The target is a putative auto-transporter adhesin head GIN domain-containing protein from Cytophagales.

Target sequence: MPFAILALSGCSLDDITGNGPIINESRVVDDFHSIRLQIEADVYLLQDDEQTLRVETHENLLSIVDTYVSNGELIIKSNHNIKRARRLKVYISAPDFQNITLTGSGDIESENCLDLDNLNLKITGSGKINLCGMVDSLTASISGSGDINSYGLNAKDVDASLSGSGNIKVTAEESLTIKISGSGDVYYKGDPQINSKISGSGRVIRTY

Starting nanobody, numbered sequentially along the chain: EVQLVESGGGLVQAGGSLRLSCVASGITIRNNAMAWYRQPPGNERDWVATIGIRRTMYADSVKGRFTVSRDNAKNTLYLQMNSLEPEDTATYYCWDFFHEIWGQGTLVTVSS

The two are predicted to dock like this:
Amino acid sequence: MPFAILALSGCSLDDITGNGPIINESRVVDDFHSIRLQIEADVYLLQDDEQTLRVETHENLLSIVDTYVSNGELIIKSNHNIKRARRLKVYISAPDFQNITLTGSGDIESENCLDLDNLNLKITGSGKINLCGMVDSLTASISGSGDINSYGLNAKDVDASLSGSGNIKVTAEESLTIKISGSGDVYYKGDPQINSKISGSGRVIRTY
Amino acid sequence: EVQLVESGGGLVQAGGSLRLSCVASGITIRNNAMAWYRQPPGNERDWVATIGIRRTMYADSVKGRFTVSRDNAKNTLYLQMNSLEPEDTATYYCWDFFHEIWGQGTLVTVSS
Repeated sequence: MPFAILALSGCSLDDITGNGPIINESRVVDDFHSIRLQIEADVYLLQDDEQTLRVETHENLLSIVDTYVSNGELIIKSNHNIKRARRLKVYISAPDFQNITLTGSGDIESENCLDLDNLNLKITGSGKINLCGMVDSLTASISGSGDINSYGLNAKDVDASLSGSGNIKVTAEESLTIKISGSGDVYYKGDPQINSKISGSGRVIRTY
Repeated sequence: EVQLVESGGGLVQAGGSLRLSCVASGITIRNNAMAWYRQPPGNERDWVATIGIRRTMYADSVKGRFTVSRDNAKNTLYLQMNSLEPEDTATYYCWDFFHEIWGQGTLVTVSS
């Protein structure tokens, strides 16, 4: 059955490489307060009264980068496997961000400093989150080797959980609860009351 | 060159008031999260107050006595300190969370 094997190998991969000019496309979606990034894209967050969503990528990728809202959560995903894109950027403005979830190896960063009540950051995989702002309470969790850099995110209370070899950087002013399982590190600024539980060789490191 | 420069410190009697300024250059502070910290003599740097785009947060020890504000047109952060106590004696620093830079500090001495 050599023909069937070759055909299956050649036809079973739904890989798309970014091609053609870089286009900006504005999209209108339902109201959201949370974000789930499921693809390798650079996401830029701006806190503003007006909600906007703009995708900047190769012309042939626009139709396969899907953006929709489910239960208040903006989901950014692809219906196809994107083999390589030299530019895949998503610009988001919204008045509030409550949950930011990153699955895989994308990147999320803020374009201005956010001013939020409660914020939950979650990475599953090896992506990165880098935010500036002020929050009353921050929950930051990583499963894998990703990085959360929230030194620029001034929080009163922080709950940080790290499973694997990633890193979490926080600024906590009143309380900091840390759970590490594995060899990843939690770095913190501030002088909080600290409670940590470490199983493995990971470290809790104060920086100034 | 990006700099934060504090001024307005000095000697004041207990119960008095001072206003500190932090002038930014090379960056704009509009929509940044910024903070005041203070370092009492012989001690570590303590958080005083943070200003975001819509709210302010204060350490319990200064609530009701200190007010943080900013003037975007002058690119300046302020700390109004009222009902000063000797325990408020410290070098006061401003901090920019987005650019991760400190000012040089300005000394406030509160005498009894």

Every structure and effect described here is a computed prediction, with no experiment to confirm it.

We begin with G52N+I53Q in the binder's CDR2, and the predicted effect on binding is a large reduction. In the starting design, G52 grazes target D115 and M134, while I53 rests against Q47 and D115 and hydrogen bonds to D115 through its backbone. With both polar replacements, the model finds no reliable placement, and we cannot tell which is responsible. The starting design remains the parent, the best design so far.

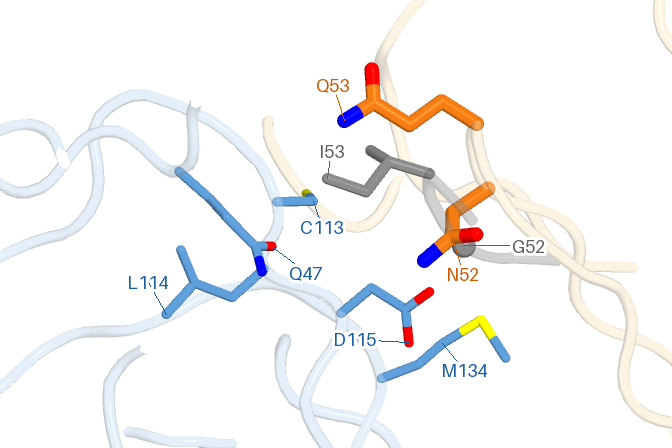
G52N+I53Q near target Q47, D115 and M134, with old side chains gray, new ones orange and target residues blue. Each close-up shows one of several predicted models, with close polar atoms joined by dashes; the text follows the consensus of the predictions, so the two can differ.

When F97Y is applied to CDR3, binding should weaken sharply. Both rings lie against target G152 and N154. Tyrosine adds a hydrogen bond to N154, but binder T50 loses its own, so the new bond may be merely an exchange. We keep the parent.

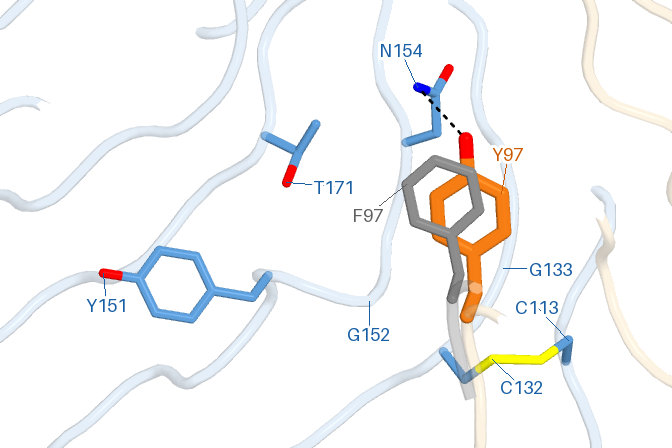
F97Y beside target G152 and N154.

With N32H+M57Y+E100Y, predicted binding appears greatly diminished. Binder N32 and E100 only brush the target, whereas M57, in CDR2, sits against target M134 and K156. Three bulkier rings leave no dependable pose, so the contacts cannot explain the loss. All three are dropped.

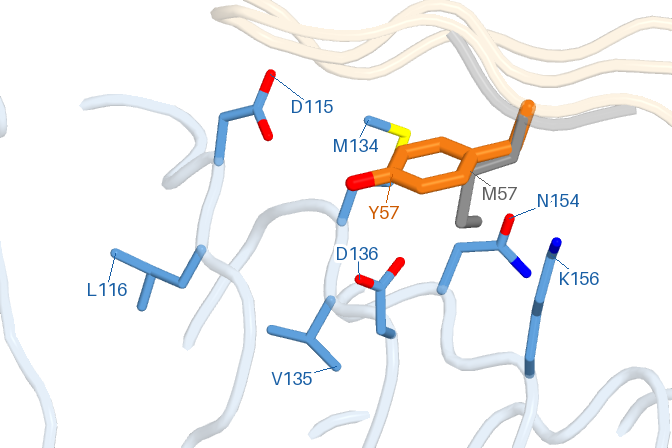
M57Y laid onto the parent's pose, near target M134 and K156.

The predicted effect of R54S, judged against the parent, is an improvement. This CDR2 arginine forms a salt bridge with target D117 and hydrogen bonds with D115. Serine gives up the bridge but keeps the backbone bond to D115 and bonds to it with its hydroxyl too. That bridge seems dispensable, and this candidate becomes the parent.

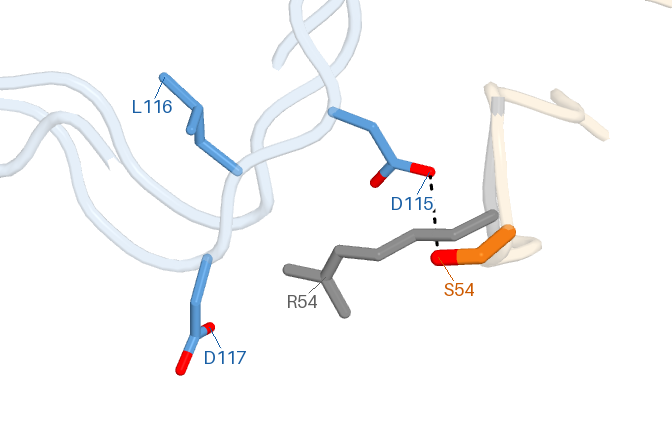
R54S beside target D115 and D117.

When E100Q is applied, binding should persist essentially unchanged. The CDR3 glutamate has no stable partner, and glutamine only skims target Y151, G152 and K189. Removing a charge so peripheral probably matters little, and E100 stays.

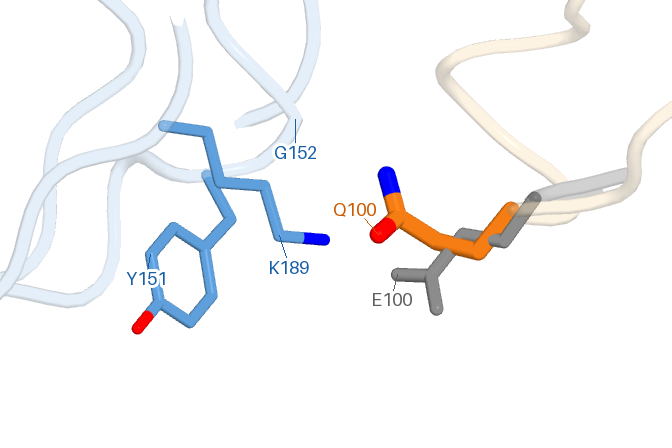
E100Q near target Y151, G152 and K189.

In the presence of N31I+N32S+F97E, predicted binding appears enhanced. In CDR1, N31 and N32 only brush target C113. Now I31 nestles against target L46 and D48 and makes a backbone hydrogen bond to N112, while S32 has no lasting contact. Position 97 leaves target G152 and N154 and just reaches C113.

The pose shifts as well. Binder R30 gains a salt bridge with target D48, binder F98 extends onto S110 and E111, and framework Y37 lets go of E173. The new CDR1 anchorage plausibly helps, though no single replacement can take the credit. All three are carried forward.

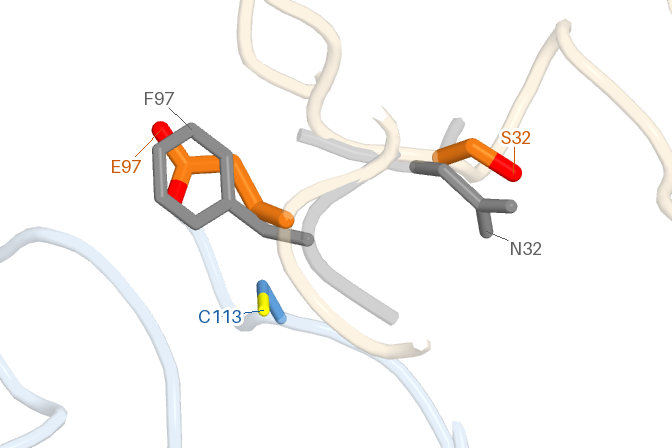
F97E and N32S near target C113, with the old binder laid onto the new pose.

The predicted effect of F98Y on this new parent is a large reduction. The CDR3 phenylalanine covers target S110 through C113, along with C132. Tyrosine hydrogen bonds to the E111 backbone but loses S110, and the binder moves, separating its R30 from target D48 and its I31 from L46 and D48. Accommodating the hydroxyl seems to cost the CDR1 anchorage, so F98 stays.

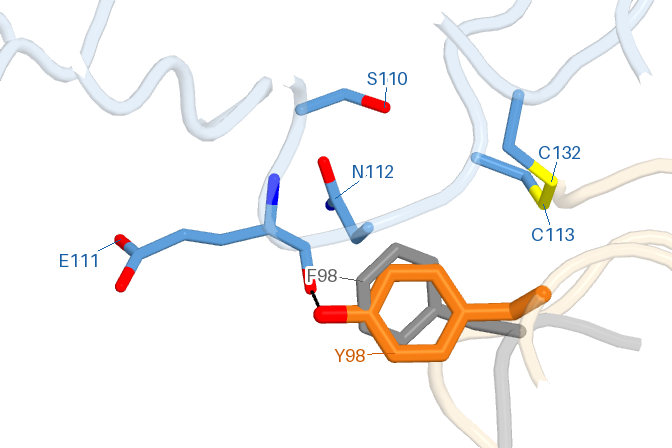
F98Y against target S110, E111, N112, C113 and C132.

When I31H+A33W is applied to CDR1, binding should weaken considerably. Histidine retains the isoleucine's contacts and adds a hydrogen bond to target D48. Where alanine touches only target C113, tryptophan spreads over C113, L114, D115 and M134 and bonds to the target backbone. Binder T50 loses M134, but the contacts do not really explain the drop. A busier interface need not rank higher, and the parent stands.

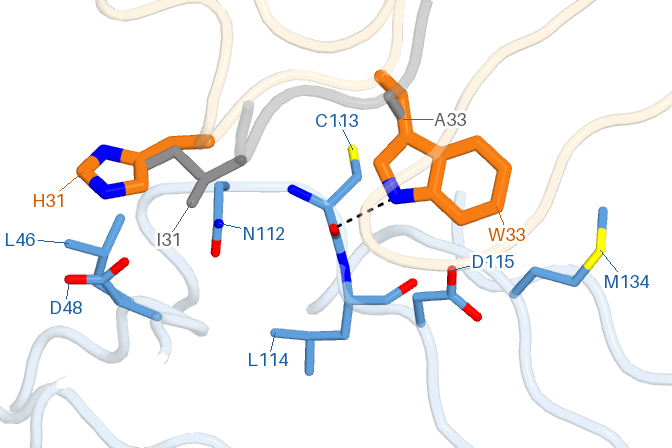
I31H+A33W among target L46, D48, C113, D115 and M134.

With R30S+S32R+S54R, predicted binding appears much diminished. Serine at 30 cannot form the salt bridge to target D48, arginine at 32 adds bulk and charge where there was no stable contact, and arginine at 54 replaces the hydroxyl bonded to target D115. No trustworthy pose emerges to separate these effects, and none is kept.

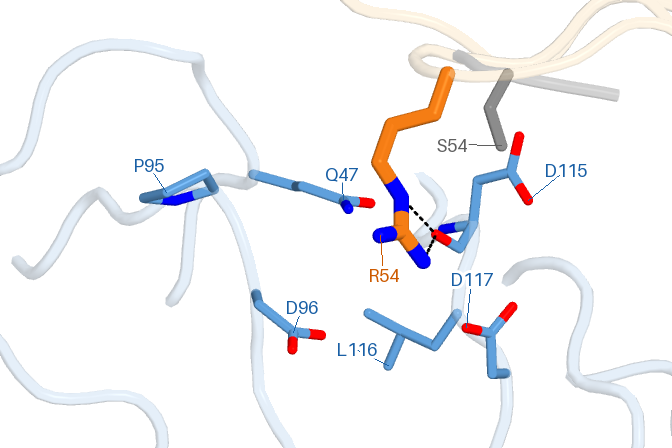
S54R near target P95, D96, D115 and D117.

The predicted effect of R55A is a large reduction. This CDR2 arginine forms salt bridges with target D115 and D136, hydrogen bonds to the L116 backbone and lies along M134. Alanine has neither the charge nor the reach, and the model can no longer place the binder with confidence. Because the replacement comes alone, we can infer that R55 is an anchor. It stays.

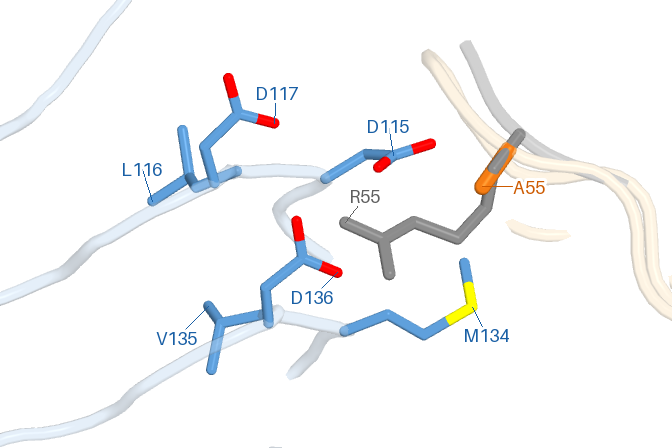
R55A laid onto the parent's pose, near target D115, L116, M134 and D136.

When R30S+A33S+F98R is applied, binding should fall steeply. The candidate removes the charge paired with target D48, puts a hydroxyl where A33 meets target C113, and swaps the ring covering S110 through C113 for a flexible cation. Any of these might contribute, and no reliable pose results. The parent is unchanged.

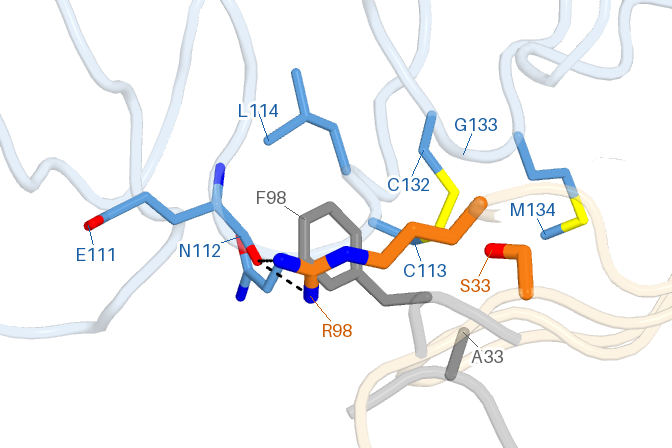
F98R and A33S near target E111, C113 and C132.

In the presence of S54Y, predicted binding appears about the same. Tyrosine trades serine's side-chain hydrogen bond to target D115 for surface contact with that residue, while the backbone bond survives. This suggests that position 54 tolerates quite different side chains. We keep serine.

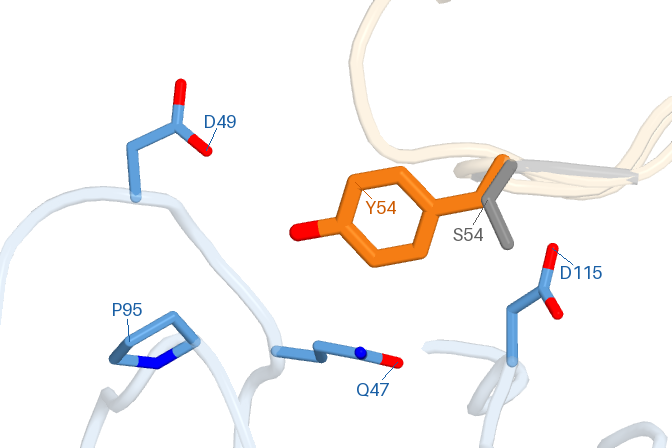
S54Y near target Q47, P95 and D115.

The predicted effect of G52D+I53V+R55N is a large reduction. In the parent, this CDR2 stretch engages target Q47, D115, L116, M134 and D136. Here the binder sits differently, and none of the three new residues holds a contact. Losing R55 could be enough, and an aspartate near target D115 may add repulsion. The candidate is set aside.

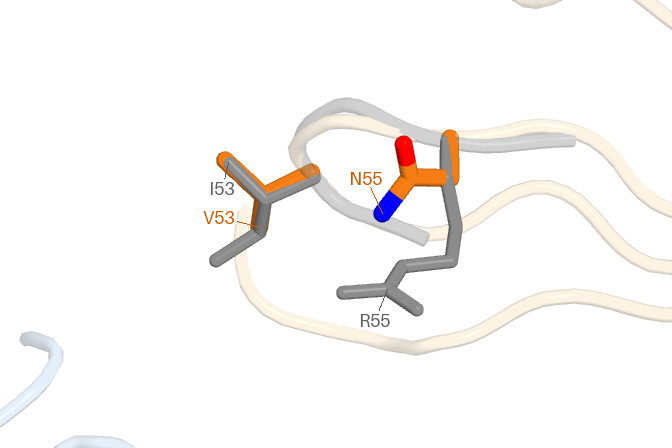
R55N and I53V, with the old binder laid onto the new pose and no target residue close enough to draw.

When R30S+S54R+F98R is applied, binding should weaken markedly. Binder R54 forms salt bridges with target D115 and D117, but S30 loses D48. R98 bonds to the target's E111 backbone and keeps C113 and C132, while leaving S110 and N112. The pose shifts, and binder I31 comes away from target L46, D48 and N112. The added bridges apparently cannot offset these losses, so the parent stays.

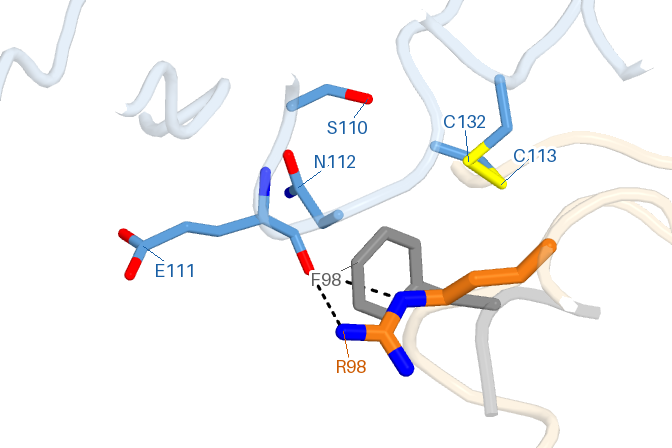
F98R beside target S110, E111, N112, C113 and C132.

With G52M+S54R, predicted binding appears enhanced. Where glycine only grazes the surface, methionine lies across target D115, G133 and M134. Binder R54 now forms a salt bridge with target D96 and hydrogen bonds to the backbones of P95 and D115. Binder M57 gains contact with target M134, while T50 loses it and I53 gives up its backbone bond to D115. Fuller nonpolar contact and the new charge pair may both help, but we cannot separate them. Both replacements are kept.

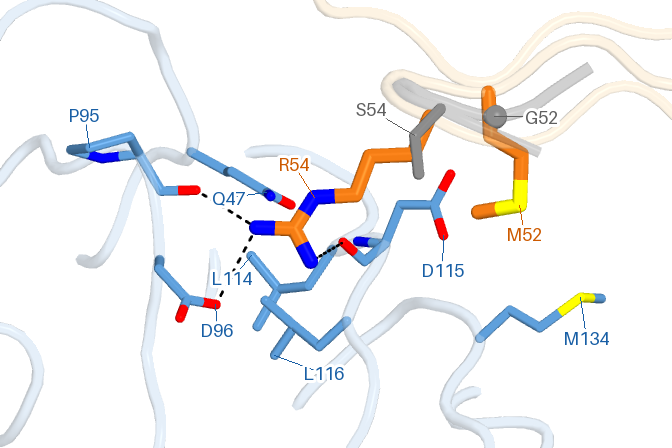
S54R and G52M among target P95, D96, D115 and M134.

That candidate is the best overall, with a confidently modelled interface and predicted binding far better than at the start. Position 54 has returned to arginine, so the net change is N31I+N32S+G52M+F97E.

Final sequence: EVQLVESGGGLVQAGGSLRLSCVASGITIRISAMAWYRQPPGNERDWVATIMIRRTMYADSVKGRFTVSRDNAKNTLYLQMNSLEPEDTATYYCWDEFHEIWGQGTLVTVSS

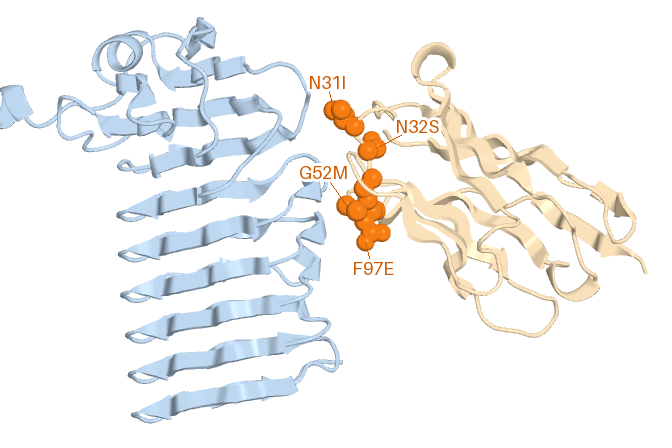
The final complex, with the target pale blue, the binder pale orange and side chains that differ from the start as orange spheres.

So what does this target want? The predictions favor a binder that pairs positive charges with its aspartates and covers the neighbouring surface with nonpolar side chains. The clearest requirements are arginine at binder position 55, facing target D115 and D136, and phenylalanine at 98, over target S110 through C113 and C132.

With support only from combined replacements, they also favor R30 opposite target D48, I31 against target L46, a small A33 at target C113, and M52 across target G133 and M134. Binder I53 and M57 complete the contact at target Q47 and M134. Position 54 is more permissive, keeping its backbone bond to target D115 as serine, tyrosine or arginine.

The predictions disfavor shortening R55, adding a hydroxyl to the rings at 97 or 98, and combinations that put bulky residues at 32 or 33 or polar ones at 52. Above all, they caution against buying a new hydrogen bond or salt bridge at the price of the contacts that hold CDR1 and CDR2 in place.